User: The target is a DUF4440 domain-containing protein from Aquabacterium. Target sequence: MHLSPMDDLLKTLSALELALHHPGSTLTFREFDALLHPDFHEVGKSGQAYSRAEVLNFLSLHPGPMPTAAHDLQVSLLTPGCALLTYRSVHLDTPEPLHVLRSSVWQMHEGHWRLRYHQGTVAFC
The starting binder is a 90-residue minibinder, the first template. Its sequence: MSRAFREALAETGIPARYYGFVASALVDYALRKFPDEARAALAVLASGEEGAEERFEEMVIRLYRRLSEAERAYVVRQAQRQIDRFKDRQ

This is the structural model for those sequences.
């Protein structure tokens, strides 16, 4: 299969994104730690901010597989070493599926793509 | 995760996928009330030895069973708070 540079980037960052935000992953604490930029934080569906340490702690508790799926993943290279990944996630554990529009900023840092920022916004319509 | 662990925590009403959160809240509580036992459980988990996870689960079960109904409810509430925060960013 021949992928363009942007298709390769999308595939790479989508895999990393899903490993962080759709737990069930076999990643170790050290592997999770390596994926988060030192200045990472995120904002949840409620508008609450979560620090790098808090997110790393949640992941280290190894929550089981979640009934969610990701759709419409798109990547934009904003500048060399800085990419915006956008997508829609669907949460299937409610009477009506919950859709969340998501944005992540991935930044090349010390030779590795690391998550710099993540935010989800509930889509009510 | 062992069958004994799942059976012991089933009464909490928390889905089994989140039992790591329950164990964490319990150990945090136990560090104040049963500090020697809580530190021993953490040392077992940190050891990385074969069977350490199962031994940790056994120690968590014993700590849980020593708590009163009110203390178990408190631990469950703390775990649920952290689960809700996790789900908020999920």
């Amino acid at each position: 299969m021949h992928l363009s540079p942007m298709d390769d980037l999308l595939k790479t960052l989508s895999a990393l994104e899903l490993a962080l935000h759709h737990p069930g992953s076999t990643l170790t604490f050290r592997e999770f730690d390596a994926l988060l930029h030192p200045d990472f934080h995120e904002v949840g569906k409620s508008g609450q901010a979560y620090s790098r340490a808090e997110v790393l702690n949640f992941l280290s508790l190894h929550p089981g597989p979640m009934p969610t799926a990701a759709h419409d993943l798109q990547v934009s290279l904003l500048t060399p070493g800085c990419a915006l990944l956008t997508y829609r996630s669907v949460h299937l554990d409610t009477p009506e599926p919950l859709h969340v529009l998501r944005s992540s900023v991935w930044q090349m840092h010390e030779g590795h793509w690391r998550l710099r920022y993540h935010q989800g916004t509930v889509a009510f319509c | 995760m062992s069958r004994a662990f799942r059976e012991a925590l089933a009464e909490t009403g928390i889905p089994a996928r989140y039992y790591g959160f329950v164990a964490s809240a319990l150990v945090d509580y136990a560090l104040r009330k049963f500090p020697d036992e809580a530190r021993a459980a953490l040392a077992v988990l940190a050891s990385g030895e074969e069977g350490a996870e199962e031994r940790f689960e056994e120690m968590v079960i014993r700590l849980y069973r020593r708590l009163s109904e009110a203390e178990r409810a408190y631990v469950v509430r703390q775990a649920q708070r952290q689960i809700d925060r996790f789900k908020d960013r999920q």
What does the target's site look like?

Model: It has two characters. One side is greasy: the target's F58, L61, P63 and M66, which the binder's Y18, F21, S24 and F86 cover. The other is polar and charged: the target's E42, K45, S46, Y50 and E54. There the binder's R85 pairs with E54, R89 pairs with E42, and D88 bonds to K45, S46 and Y50. The binder's R17 reaches the G64–P65 loop. All of this, outcomes included, comes from computer-predicted structures scored at the interface, not from measurement; whether any design really binds is unknown.

User: The first candidate swaps Q82M and F86M, both in the binder's helix 5. What happens?

Model: Predicted binding is reduced, so the template stays. F86 lies against the target's P23, F58, P63 and M66; M86 keeps F58 and picks up H62, but loses the other three. M82 touches the target only lightly, as Q82 did. A likely reason is that flexible methionine replaces a flat aromatic ring poorly here, though the two swaps aren't separated.

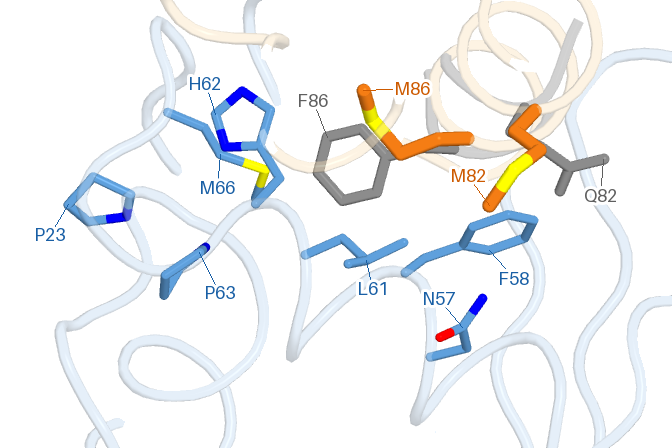
Close-up of F86M and Q82M, old side chains gray, new ones orange, and target residues including F58, P63 and M66 blue. These views use one predicted model apiece and draw its polar contacts as dashes; the text goes by what most predictions agree on, which may be fewer bonds.

User: Next, from the same template: R17A in a loop, S24A in helix 2 and E69P in helix 5.

Model: Predicted binding is improved, and all three swaps enter the template. R17 bonds to the target's G64 through its backbone and to P65 through its side chain. A17 keeps the first bond and loses the second. A24 still rests on L61, now without a polar hydroxyl, which may suit that greasy neighbour. Position 69 has no steady target contact before or after. The contacts don't show which swap helps.

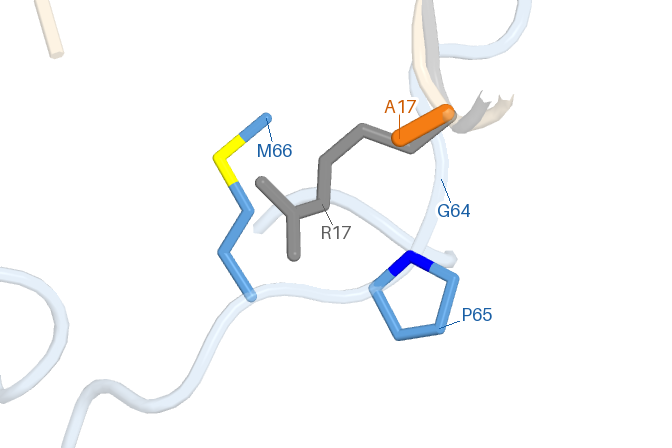
Close-up of R17A beside the target's G64, P65 and M66.

User: On that new template, what do A17G, F21Q and F86M do together?

Model: The trio is predicted to destabilize the complex badly, and the template is kept. F21 covers the target's F58, L61 and P63, F86 covers F58, P63 and M66, and A17 sits on G64. The candidate has no dependable predicted structure, so its new contacts can't be read. Putting polar glutamine against a greasy patch is a plausible cause, but the blame can't be divided.

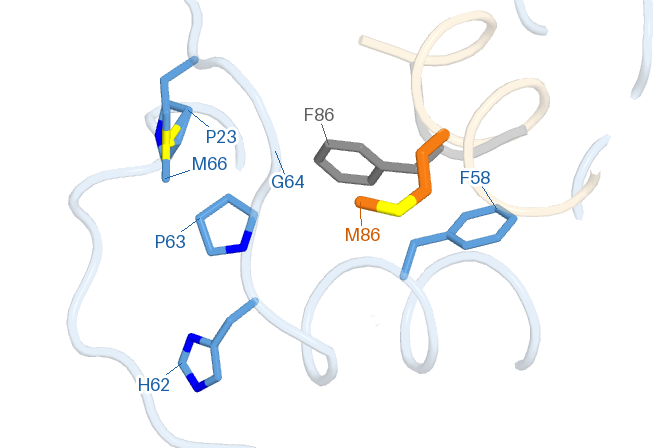
Close-up of F86M near the target's F58, H62, P63 and M66.

User: Then V76A and R85K, both in helix 5?

Model: Computed binding is essentially level, and the template doesn't change. R85 lies on the target's Y50 and F58 and forms a salt bridge with E54. K85 keeps the packing, but the salt bridge no longer appears. Lysine is still positively charged near E54, which may be why little is lost. Position 76 has no steady target contact either way.

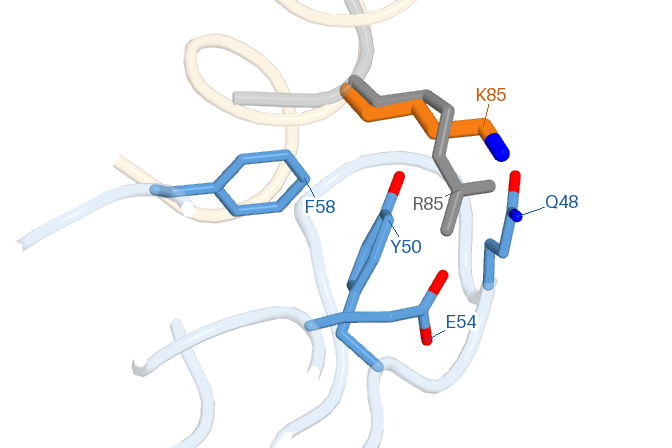
Close-up of R85K beside the target's Y50, E54 and F58.

User: And Y18F in the loop with D88R in helix 5?

Model: The modelled interaction gets much weaker, so neither swap is carried forward. D88 bonds to the target's K45, S46 and Y50; R88 gives all that up for a single hydrogen bond to Q48. F18 keeps P63 but loses M66. The likely problem is charge, since arginine brings a positive group close to positive K45. Y18F isn't tested alone here.

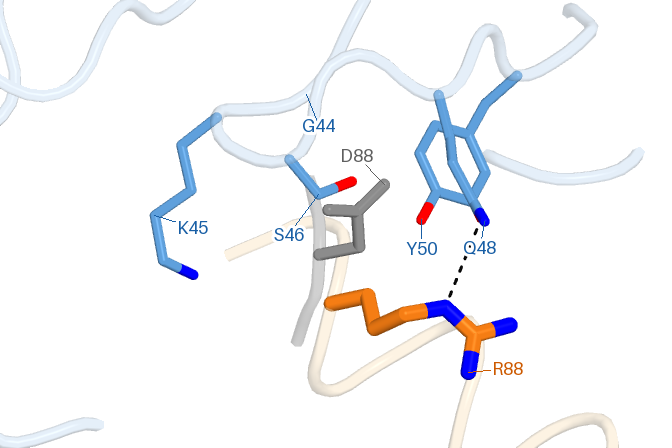
Close-up of D88R near the target's K45, S46, Q48 and Y50.

User: What about three swaps in helix 5: R85T, D88W and R89H?

Model: Predicted binding is sharply reduced, and the template stands. In it, R85 pairs with the target's E54, R89 pairs with E42, and D88 bonds to K45, S46 and Y50. The candidate's pose is too uncertain to show what replaces them. Removing the charges that match this polar side probably hurts, but the three swaps can't be told apart.

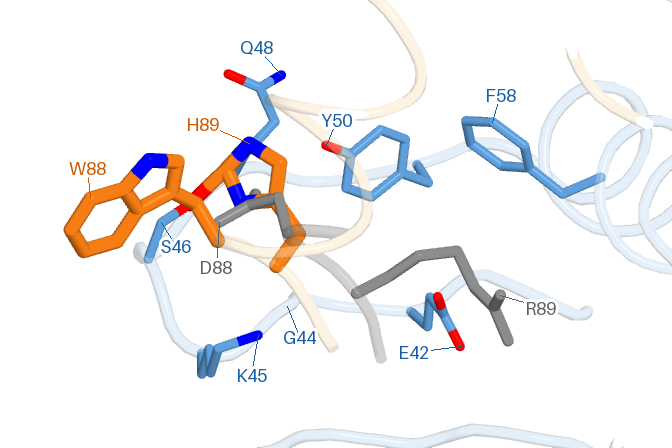
Close-up of R89H and D88W near the target's E42, K45, S46 and Y50.

User: Another helix 5 trio, on the same template: R85K, F86L and K87Y?

Model: This one is predicted to weaken binding severely, and it is set aside. K85 again holds Y50 and F58 without the salt bridge to E54. L86 leaves F58, P63 and M66 for H62 alone. Y87 keeps the backbone hydrogen bond to K45 that K87 makes. R85K came through almost neutral beside V76A, so suspicion falls on the other two, perhaps on leucine's lack of an aromatic ring.

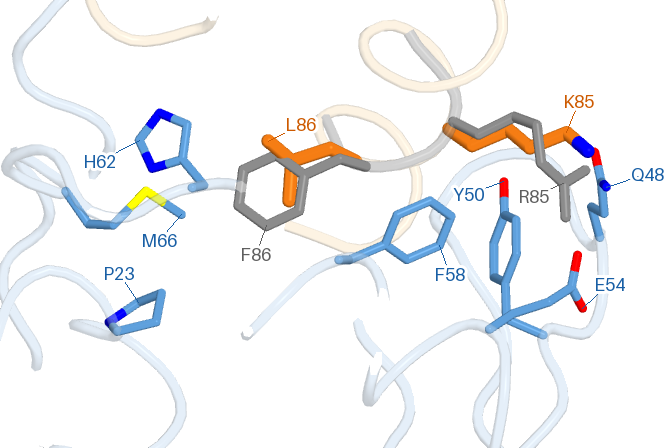
Close-up of R85K and F86L near the target's Y50, E54, F58 and H62.

User: Next, R85T with D88S?

Model: Computed binding goes down steeply, leaving the template as it was. R85 loses its positive charge opposite the target's E54, and D88 its negative charge beside K45. No trustworthy pose comes out, so the contacts of T85 and S88 stay unknown. Losing both charges is a reasonable explanation, with no way to say which matters more.

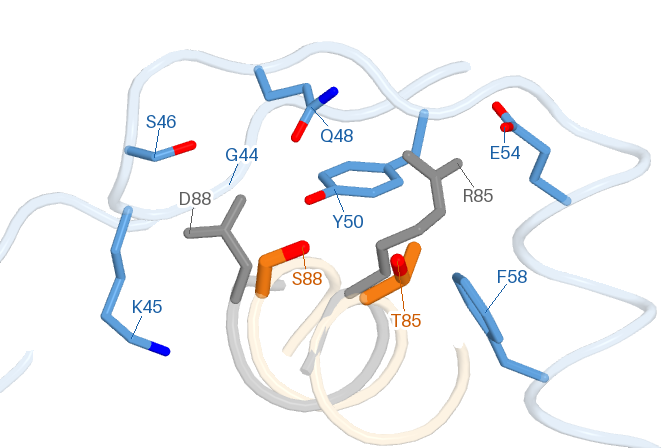
Close-up of D88S and R85T, laid onto the earlier design's pose, near the target's K45, S46, Y50 and E54.

User: Now A4R in helix 1, together with Y18F?

Model: The pair is predicted to strengthen binding, and both swaps join the template. Y18 rests on the target's P63 and M66, and F18 does the same without the hydroxyl. A purely greasy ring may suit those greasy neighbours better. R4 has no steady target contact, like A4 before it, but its share in the gain isn't isolated.

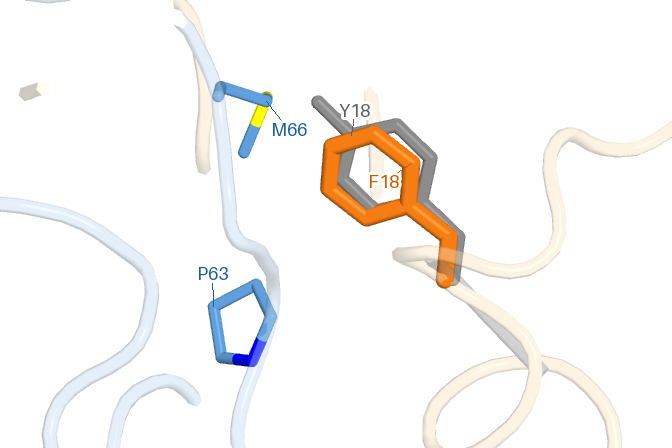
Close-up of Y18F against the target's P63 and M66.

User: With R4 and F18 in place, what do L45K and S47T in helix 3 do alongside R85K?

Model: Predicted binding is unchanged, to within a small margin, and the template is kept. Positions 45 and 47 have no steady target contact before or after. K85 again lies on Y50 and F58 without the salt bridge to E54. As before, the retained positive charge may make lysine an acceptable stand-in.

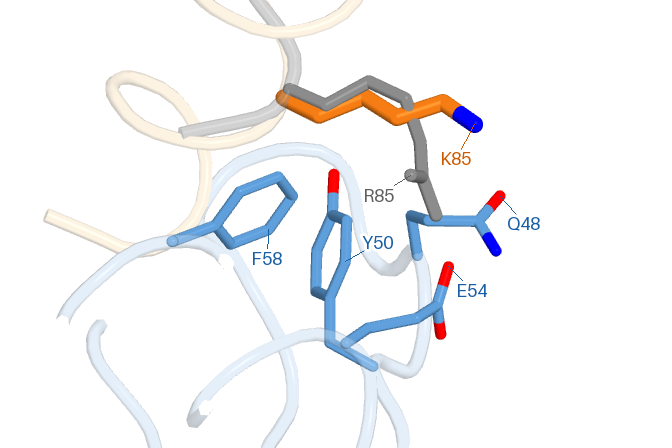
Close-up of R85K near the target's Y50, E54 and F58.

User: A17D, F21L and R85M together?

Model: The complex is predicted to be strongly destabilized, so the template holds. A17 sits on the target's G64, F21 on F58, L61 and P63, and R85 on Y50 and F58 while pairing with E54. The candidate gives no reliable pose from which to read new contacts. Uncharged methionine can't pair with E54, which may contribute, but any of the three could be at fault.

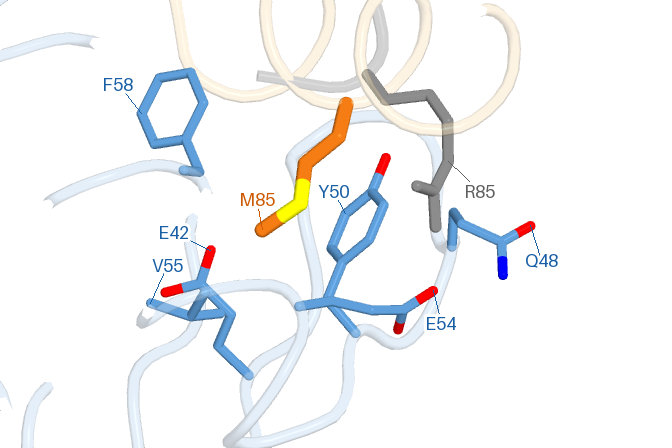
Close-up of R85M near the target's E42, Y50, E54 and F58.

User: What follows from F18H in the loop and A38M in helix 3?

Model: The modelled interaction becomes far weaker, and the template is retained. F18 covers the target's P63 and M66; H18 turns to H62, packing on it and hydrogen bonding to it. A polar ring is probably a poor trade for a greasy one here. Position 38 has no steady target contact in either design, though its part isn't tested separately.

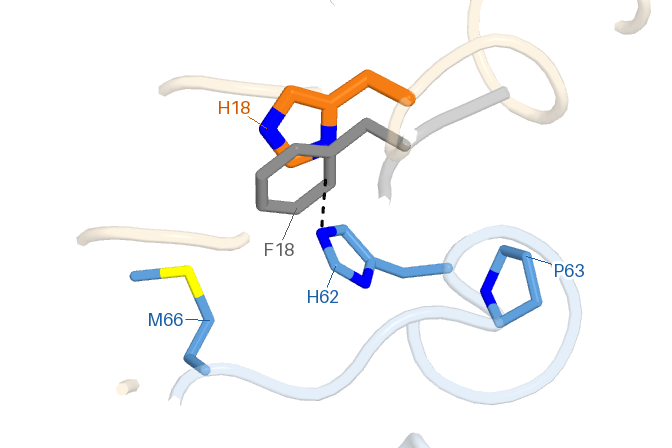
Close-up of F18H near the target's H62, P63 and M66.

User: And G20V in helix 2 with Q90Y at the binder's end?

Model: Predicted binding falls a long way, so the template remains. Yet contacts are gained: V20 packs on L61 and P63, where G20 only grazes L61, and Y90 reaches H21 and M66 as well as P23. Against that, the backbone at 90 loses its hydrogen bond to K45, and A24 loses L61. The contacts don't clearly explain so large a drop.

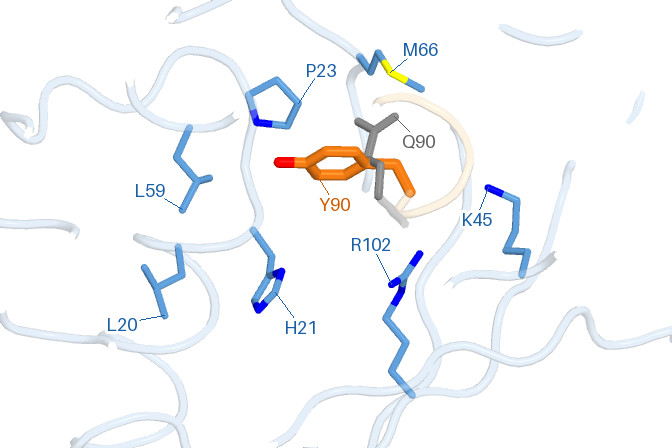
Close-up of Q90Y near the target's H21, P23, M66 and R102.

User: Q82M returns, now paired with D88L?

Model: This pair is predicted to weaken binding greatly, and it isn't adopted. D88's hydrogen bonds to K45, S46 and Y50 vanish, and L88 merely packs on S46 and Q48. M82 moves to N57, and A17 loses G64. Leucine has neither charge nor polar groups to offer this polar patch, the likeliest reason.

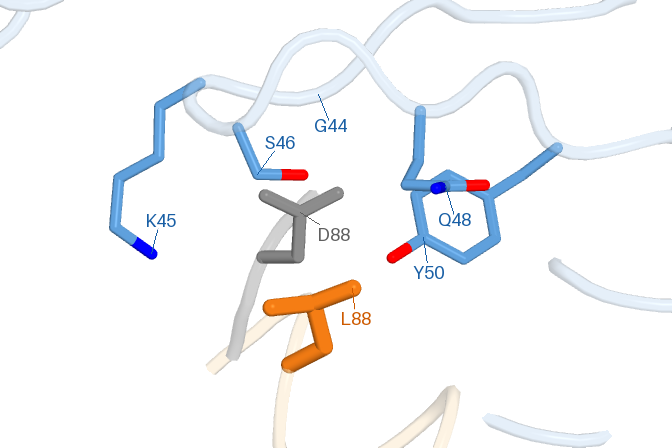
Close-up of D88L near the target's K45, S46, Q48 and Y50.

User: Then R4S with R85A?

Model: Computed binding drops heavily, and the template is unaltered. A85 keeps only F58, losing Y50 and the salt bridge to E54. Alanine is short and uncharged, unlike the lysine tolerated here, which points to the missing positive charge. Position 4 has no steady target contact, but reverting R4 could also contribute.

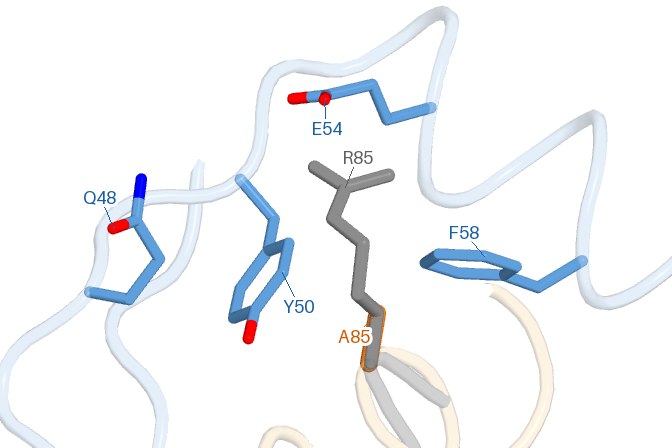
Close-up of R85A near the target's Y50, E54 and F58.

User: Finally, R39L and V44I in helix 3 with A52S in helix 4?

Model: Predicted binding is much reduced, so the template survives. None of the three positions has a steady target contact, before or after. Elsewhere F86 gains M66 and Q90 loses P23. These contacts don't account for the size of the fall.

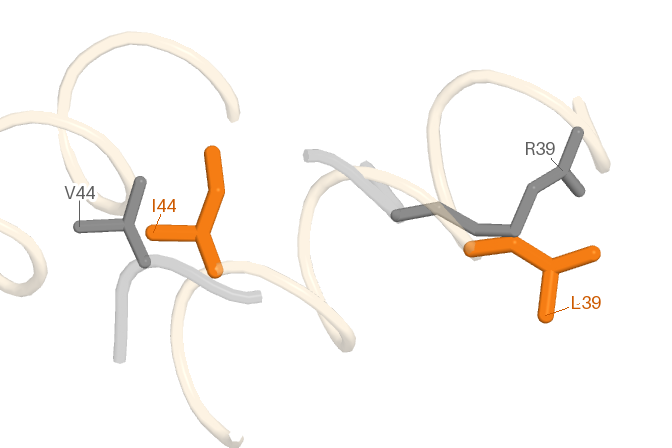
Close-up of R39L and V44I, with no target residue close enough to be drawn.

User: So which design comes out best overall?

Model: The template that gained A4R and Y18F, on top of R17A, S24A and E69P. Its predicted binding is better than the starting design's. Final sequence: MSRRFREALAETGIPAAFYGFVAAALVDYALRKFPDEARAALAVLASGEEGAEERFEEMVIRLYRRLSPAERAYVVRQAQRQIDRFKDRQ

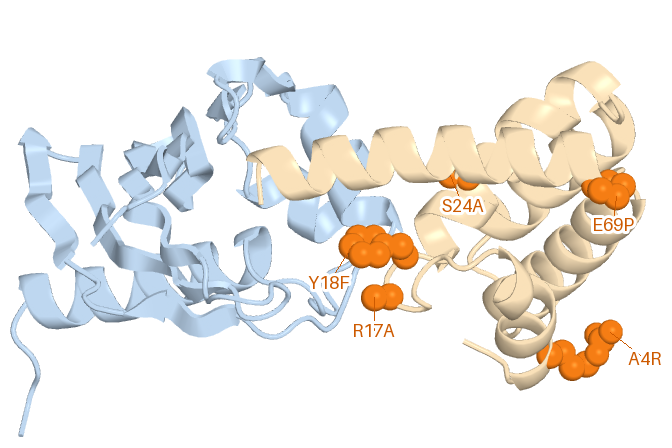
The whole final complex, target pale blue and binder pale orange, with side chains that differ from the start as orange spheres.

User: What does this target want from a binder?

Model: The predictions favor aromatic rings on the greasy patch of F58, L61, P63 and M66: phenylalanine at binder positions 18, 21 and 86. Histidine at 18, glutamine or leucine at 21, and methionine or leucine at 86 all appear in weaker candidates, though always with other swaps. Small alanine fits at 17, by G64, and at 24, by L61.

On the polar side, position 85 wants a positive charge near E54. Lysine serves about as well as arginine, while threonine, methionine and alanine occur only in much weaker candidates. Position 88 favors aspartate, which bonds to K45, S46 and Y50; arginine, tryptophan, serine and leucine all coincide with large losses. R89, paired with E42, is best kept, though its only swap came in a group. Positions 87 and 90 contribute backbone hydrogen bonds, so new side chains there should leave the backbone in place.

Avoid putting polar groups on the greasy patch, or losing or reversing charge on the polar side. Extra contacts don't guarantee a better prediction, and positions far from the target, such as 39, 44 and 52, aren't automatically free to change.